# Reading a minibinder's interface with an archaeal DUF5615 protein

The starting design was a 63-residue minibinder that rested its first two helices against a DUF5615 domain-containing protein from Archaea. All structures and binding effects described here were computed rather than measured.

Target: MRPLYCDESIWIPVADGLRRRGWTIHTTRGESMLGAPDREQLAFAVDNDWVLVTFDDDFLSLVESEQLEHSGIIYVRQAGRDIGDVVKAVDAHLETRSPDDRDIAYC

Starting binder: MEPIYFSIFDEIYEKNRGKSVAEVAAAMEREFISFKEFFGESPENAKRMAKKFVAEWIKEKLN

Computed backbone of the complex, before any changes:
């Protein structure tokens, strides 16, 4: 599985929980990218060949409206979920995701 | 308690701003139990840990 890049919308314990599952997780905070515009964060993920993970559908709108390249996006629905629900949903997706999958996934 | 447990409770506290301490504590226990069960903890142990660590968080952060 290629590394994941969690933007600032992803709750900190979600990233930590996914690391405990054995996934390689980078974060906006850990990469000193806090406050960077969504376009820069997307480009950063692309430059590193990381799969972007976000609660924020603005990344999907950005990709569509500007026809931007990306290295995969996992859009996670936040509403009605607690921390464990989100970790479980993303983990289940990652268990079946191909290493070279660059599509947008809806979790 | 482990650093990840502090981050769990900090996030839940932030998500529930404006609610009573009792309401926030209940949310913390519920979400913590679910998280620990996902990682293989028994329901009984998860509940015991939740009560202990939520009380510790409240003492450390709200006193």
């Amino acid at each position: 599985m290629r590394p994941l890049y969690c933007d600032e919308s992803i709750w900190i314990p979600v990233a930590d929980g996914l690391r405990r599952r054995g996934w390689t997780i980078h974060t906006t905070r850990g990469e000193s990218m806090l406050g960077a515009p969504d376009r820069e964060q997307l480009a950063f993920a692309v430059d590193n060949d990381w799969v972007l993970v976000t609660f924020d559908d603005d990344f999907l709108s950005l990709v569509e409206s500007e026809q931007l390249e990306h290295s995969g996006i996992i859009y996670v629905r936040q509403a009605g979920r607690d921390i464990g629900d989100v970790v479980k949903a993303v983990d289940a997706h990652l268990e079946t995701r191909s290493p070279d999958d660059r599509d947008i996934a809806y979790c | 308690m482990e650093p990840i447990y502090f981050s769990i409770f900090d996030e839940i506290y932030e998500k529930n701003r404006g609610k009573s301490v009792a309401e926030v504590a209940a949310a913390m226990e519920r979400e913590f139990i679910s998280f620990k069960e996902f990682f293989g903890e028994s329901p009984e142990n998860a509940k015991r840990m939740a009560k202990k660590f939520v009380a510790e968080w409240i003492k450390e952060k709200l006193n």

Binder helix 1 ran across target W11, P13, D16, R20 and I83. Helix 2 placed binder E31 beside target D82 and I83, then spread binder F35, F38 and F39 over a helical surface that included target G17, R21 and V87.

## Helix 1 and the aromatic patch

The first mutant combined E11Y and F38Q, and the prediction was that making both would severely compromise binding. Binder E11 had hydrogen-bonded to target W11, while binder F38 had covered target R21, V87, K88 and D91. The mutant had no reliable placement, and neither edit could be blamed individually.

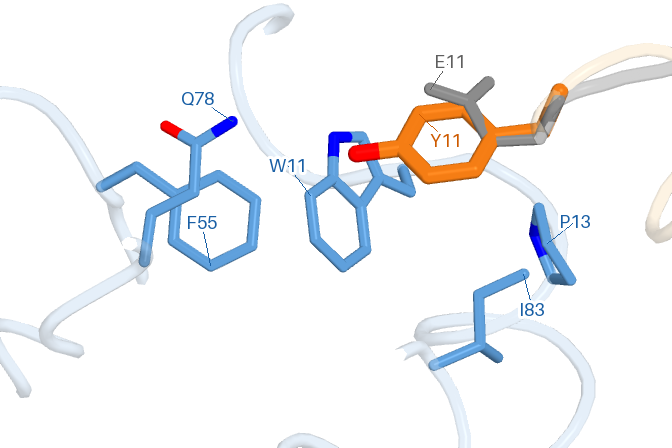
E11Y overlaid on the earlier pose, with the old side chain gray, the new one orange, and target residues including W11, P13 and I83 blue. In every panel, a dashed line is a polar contact in that particular model; the discussion ignores those that don't recur across predictions.

E2W with S7R made for a much worse predicted binder. Binder E2 had formed a salt bridge with target R20, and binder S7 had sat against target P13. Losing the charge pair or crowding the proline could have been responsible, but no dependable pose emerged to tell them apart.

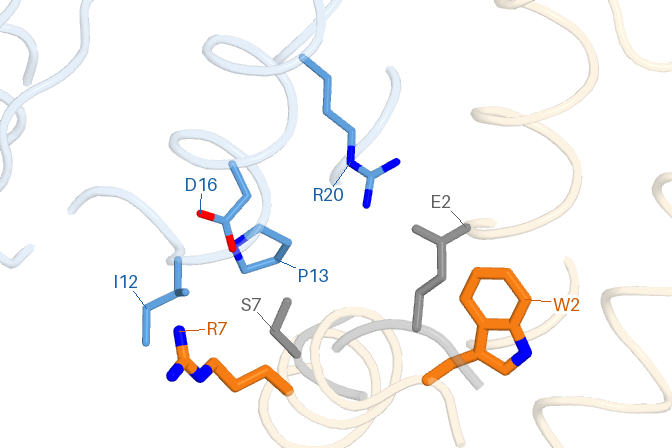
E2W and S7R overlaid on the earlier pose near target I12, P13, D16 and R20.

Computationally, the I4Y mutant bound far less favorably than the start. Binder I4 had nestled against target D16 and R20. The new arrangement was uncertain, though a tyrosine ring may simply be too large for that spot.

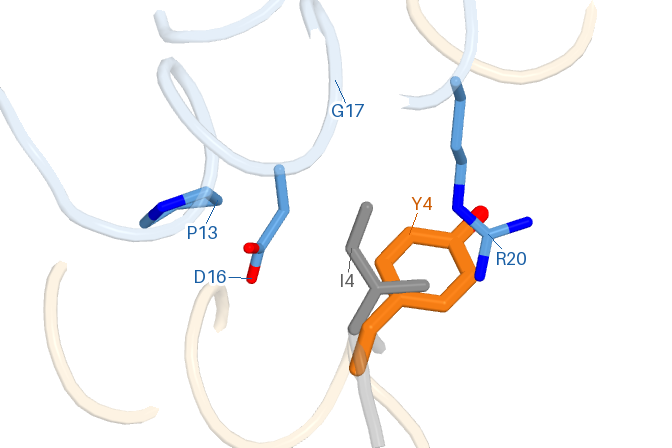
I4Y overlaid on the earlier pose beside target P13, D16, G17 and R20.

For K15D, predicted affinity was badly compromised. Binder K15 had lain against target W11, and the mutant could not be placed with confidence. Aspartate is short and negative, so it probably offered little to the electron-rich indole ring.

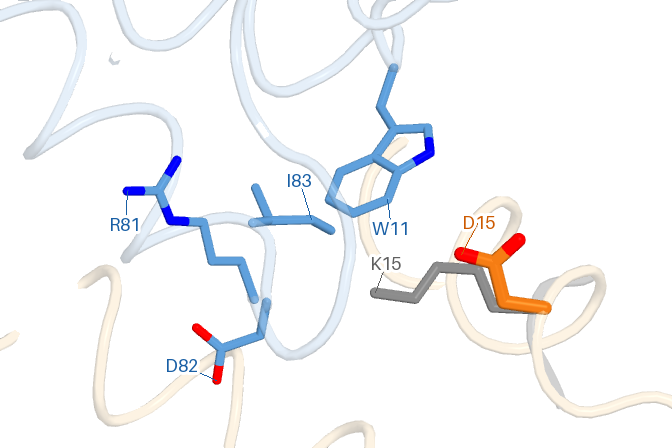
K15D overlaid on the earlier pose near target W11, R81, D82 and I83.

K15R was predicted to be strongly beneficial relative to the start. Binder R15 still leaned on target W11, and hydrogen bonds appeared from binder S7 to target D16 and from binder S34 to target D82. Arginine's flat, positive guanidinium group stacks well on tryptophan, which may have helped seat both helices. This became the best design so far, and K15R was carried forward.

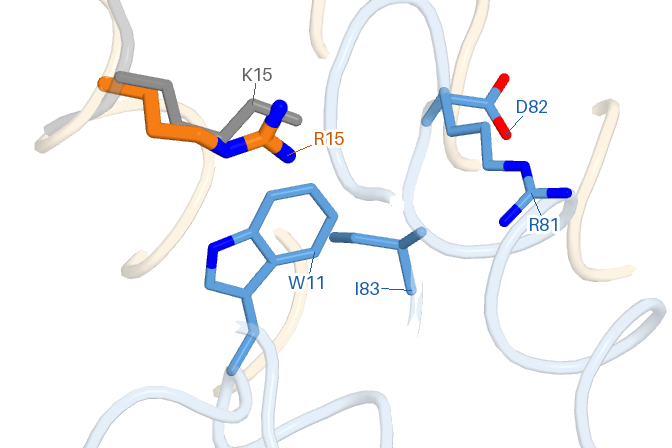
K15R with target W11, R81, D82 and I83.

## Around target D82, D16 and W11

Adding S34Q would probably leave binding about the same, according to the calculation. Binder Q34 traded serine's hydrogen bond to target D82 for one to target D85 and touched target G84, while binder R30 gained a salt bridge with target D82. Gains and losses apparently balanced, and the edit was not kept.

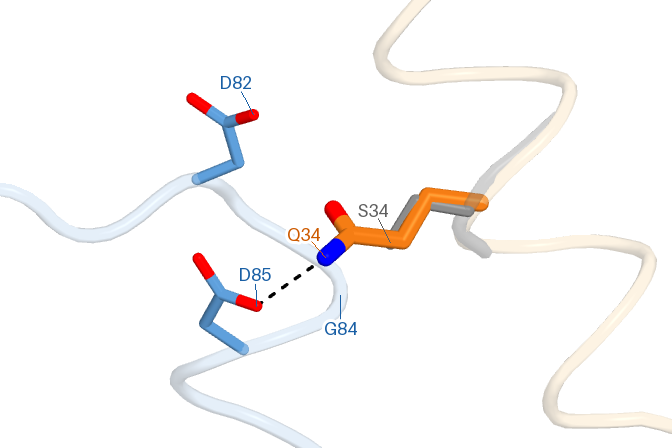
S34Q with target D82, G84 and D85.

I4L made for a worse modelled binder than the best design so far. Binder L4 kept isoleucine's contacts with target D16 and R20 and also reached target P13. On the other helix, binder F35 met target I83, but binder S34 lost its bond to target D82. Leucine's different branching may have nudged the whole binder, so the added contacts did not mean a better fit.

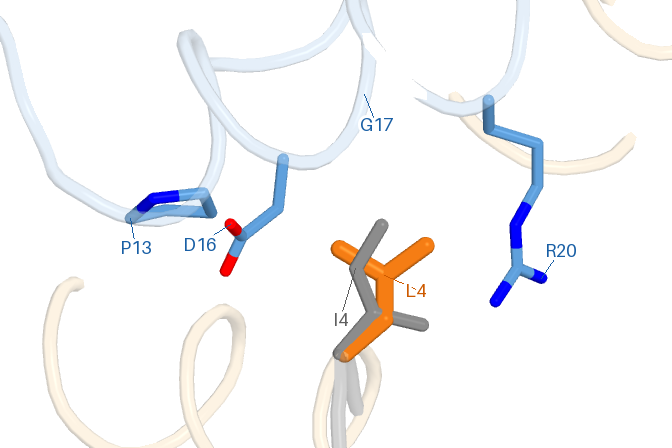
I4L with target P13, D16, G17 and R20.

In the computation, the E31K mutant bound far less favorably than the best design so far. Binder E31 had pressed against target D82 despite their shared negative charge, but it had also hydrogen-bonded to the backbone of target I83. Lysine cannot accept a hydrogen bond from a backbone amide, which may have outweighed any relief from repulsion. No trustworthy pose was obtained.

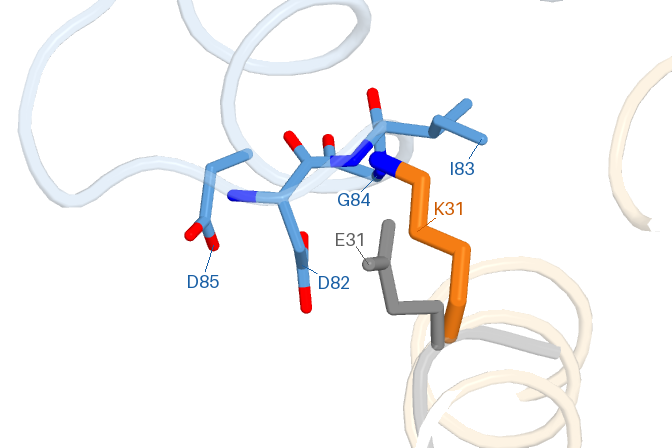
E31K overlaid on the earlier pose beside target D82, I83, G84 and D85.

With R15Q, expected affinity fell sharply. Binder Q15 still touched target W11, so the contacts alone did not explain the drop. A plausible reading is that neutral glutamine gave up the cation–π attraction available to arginine and lysine.

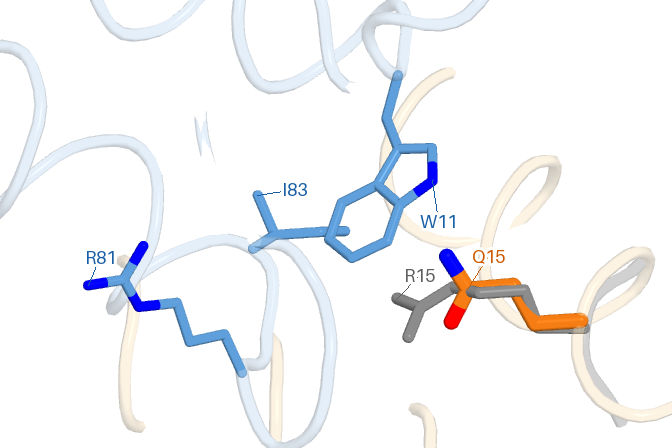
R15Q with target W11, R81 and I83.

I4E was predicted to be highly detrimental relative to the best design so far. Binder E4 replaced isoleucine's packing with a salt bridge to target R20, but binder E2 lost its own bridge to that arginine. Binder S7 also came away from target P13 and D16, although binder F35 picked up target I83. The new charge seems to have competed for an existing partner while loosening helix 1.

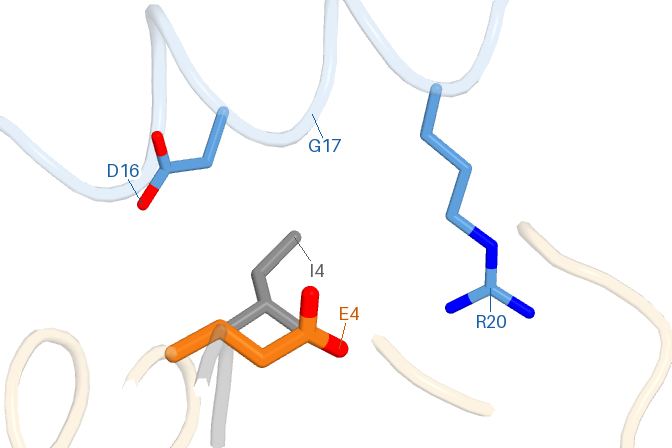
I4E with target D16, G17 and R20.

## The rim of helix 1 and the face of helix 2

Making F6I and E14R together was expected to improve binding. Binder position 6 had no lasting target contact before or after, binder R14 only grazed target W11, and binder E11 lost its hydrogen bond to that tryptophan. These contacts did not account for the gain, and neither edit was tested alone. Both joined K15R in the best design so far.

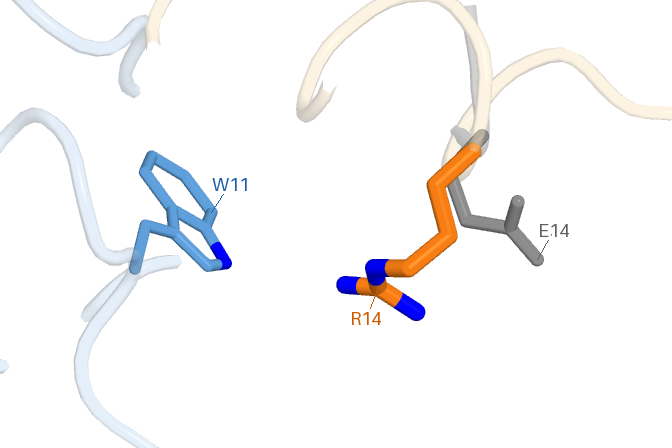
E14R with target W11.

F38N made for a far weaker binder in the model. In place of the ring's broad contact with target R21, V87, K88 and D91, binder N38 made backbone-mediated hydrogen bonds with target R21 and G84. Binder F39 reached target V87, while binder I8 left target I83. The polar bonds apparently could not replace the buried aromatic surface.

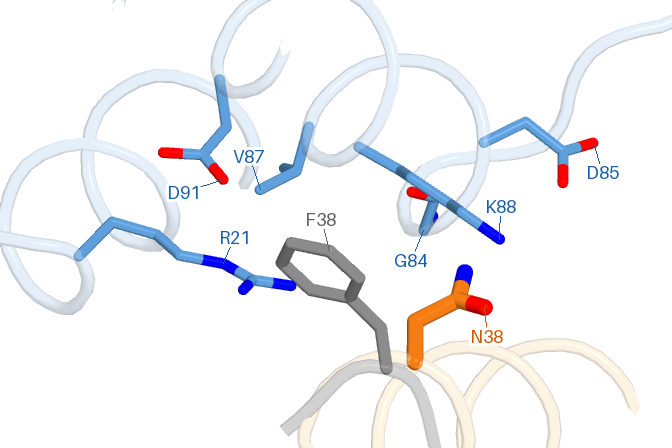
F38N with target R21, G84, D85, V87, K88 and D91.

The mutant carrying E31I was computed to bind much less favorably than the best design so far. Its position on the target was unresolved, but isoleucine cannot reproduce glutamate's hydrogen bond to the target I83 backbone. Taken with E31K, this suggested that the bond mattered more than the nearby like charge.

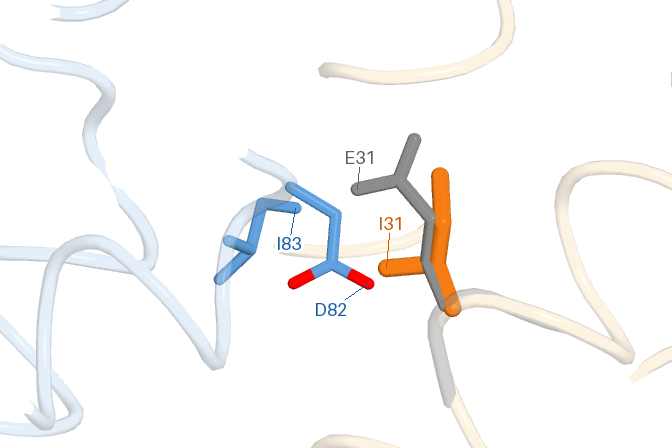
E31I overlaid on the earlier pose beside target D82 and I83.

For F39Y, modelled affinity was heavily compromised. Binder F39 had rested on target G17, R20 and R21. Tyrosine stayed against the arginines but hydrogen-bonded to the glycine's backbone, and binder S34 lost its bond to target D82. Glycine lets a ring approach a helix closely, so even an added hydroxyl may have disturbed the seating.

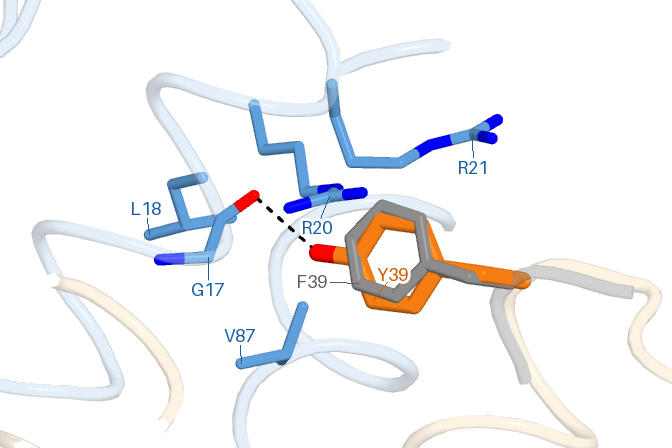
F39Y with target G17, L18, R20, R21 and V87.

S34N was predicted to benefit binding relative to the best design so far. Where serine had bonded only to target D82, binder N34 lay against that residue and hydrogen-bonded to both it and target D85. The bond from binder E11 to target W11 also returned. Asparagine seemed to have the length to span the aspartates, whereas the longer glutamine had bonded only to target D85. S34N was carried forward.

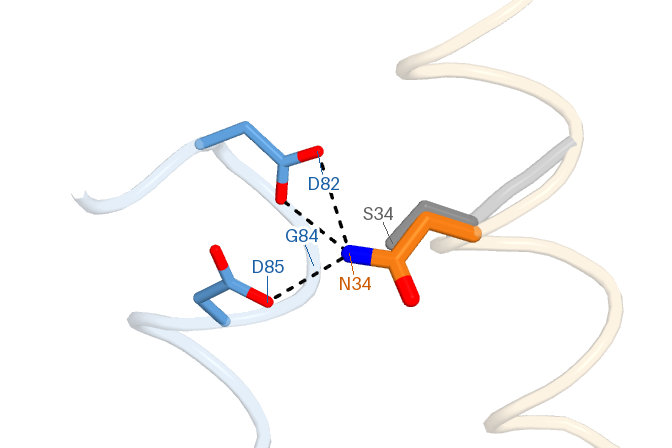
S34N with target D82, G84 and D85.

## The helix 1 contacts with target P13

If S7A were added, predicted binding would stay essentially untouched. Binder A7 kept the contact with target P13 and gave up serine's hydrogen bond to target D16, suggesting that the hydroxyl contributed little. Serine was retained.

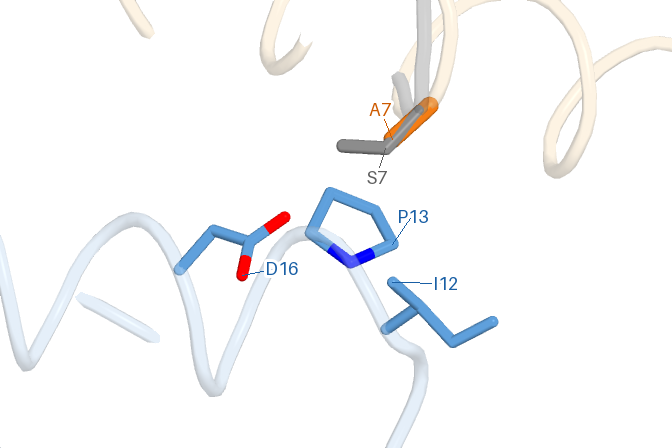
S7A with target I12, P13 and D16.

E11M made for a poorer predicted binder. Binder M11 covered target W11, P13 and I83 as glutamate had, without the hydrogen bond to the tryptophan. Binder I4 also lost target R20, and binder S7 lost target P13 and D16, so methionine may have lifted the start of helix 1.

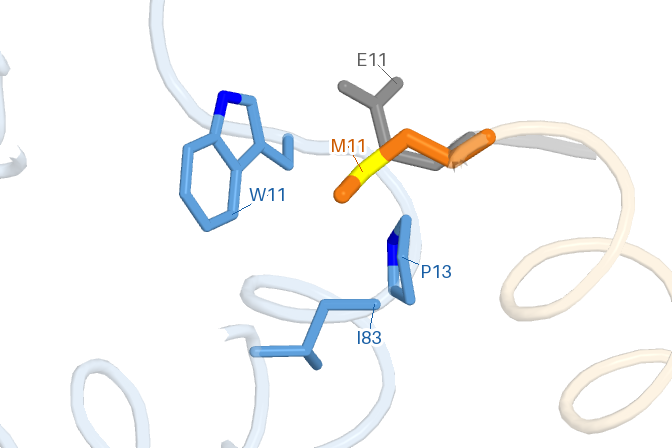
E11M with target W11, P13 and I83.

Computationally, the E11N mutant bound comparably to the best design so far. Binder N11 also touched target W11, P13 and I83 without the hydrogen bond, but left the other contacts intact. That pointed to fit, more than the missing bond, as methionine's problem. Glutamate stayed.

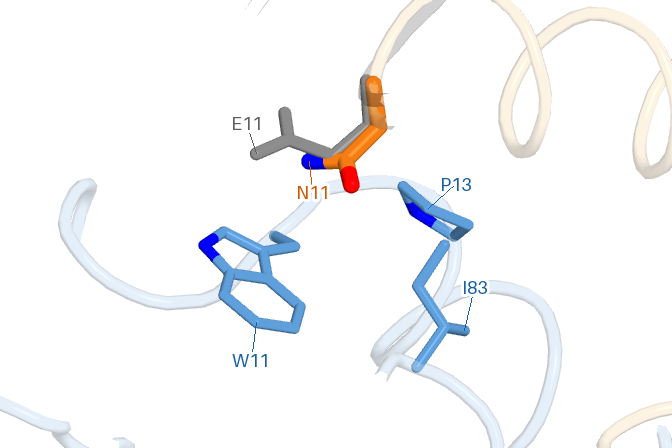
E11N with target W11, P13 and I83.

## What this target wants from a binder

The best design overall carried F6I, E14R, K15R and S34N. It had a confidently modelled interface and was predicted to bind far better than the start.

Final binder: MEPIYISIFDEIYRRNRGKSVAEVAAAMEREFINFKEFFGESPENAKRMAKKFVAEWIKEKLN

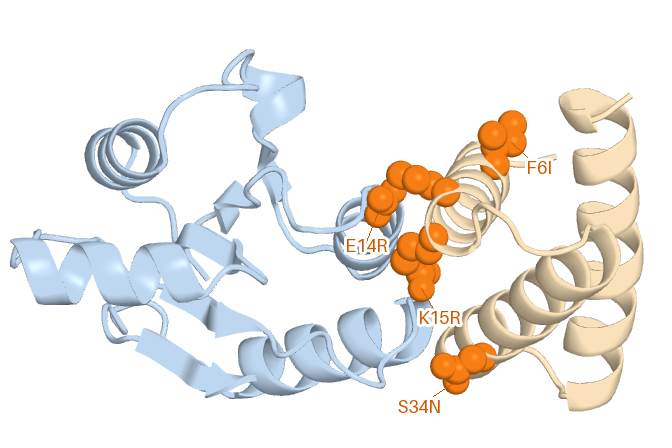
The final complex, with the target pale blue, the binder pale orange, and side chains that differ from the start shown as orange spheres.

On binder helix 1, the predictions favored arginine at position 15 against target W11, well ahead of lysine, glutamine or aspartate. Binder position 4 preferred isoleucine against target D16 and R20 to leucine, tyrosine or glutamate. Binder position 7 accepted a small serine or alanine, and position 11 accepted glutamate or asparagine better than methionine. Binder I8 and I12 supplied hydrophobic contact with target I83 but were never varied, and F6I and E14R were supported only as a pair.

On binder helix 2, the predictions favored glutamate at 31 to meet the target I83 backbone, asparagine at 34 to span target D82 and D85, and phenylalanines at 38 and 39 to cover the surface around target G17, R21 and V87. They argued against trading that ring packing for hydrogen bonds, and against replacing binder E31 merely because it sat beside another acid.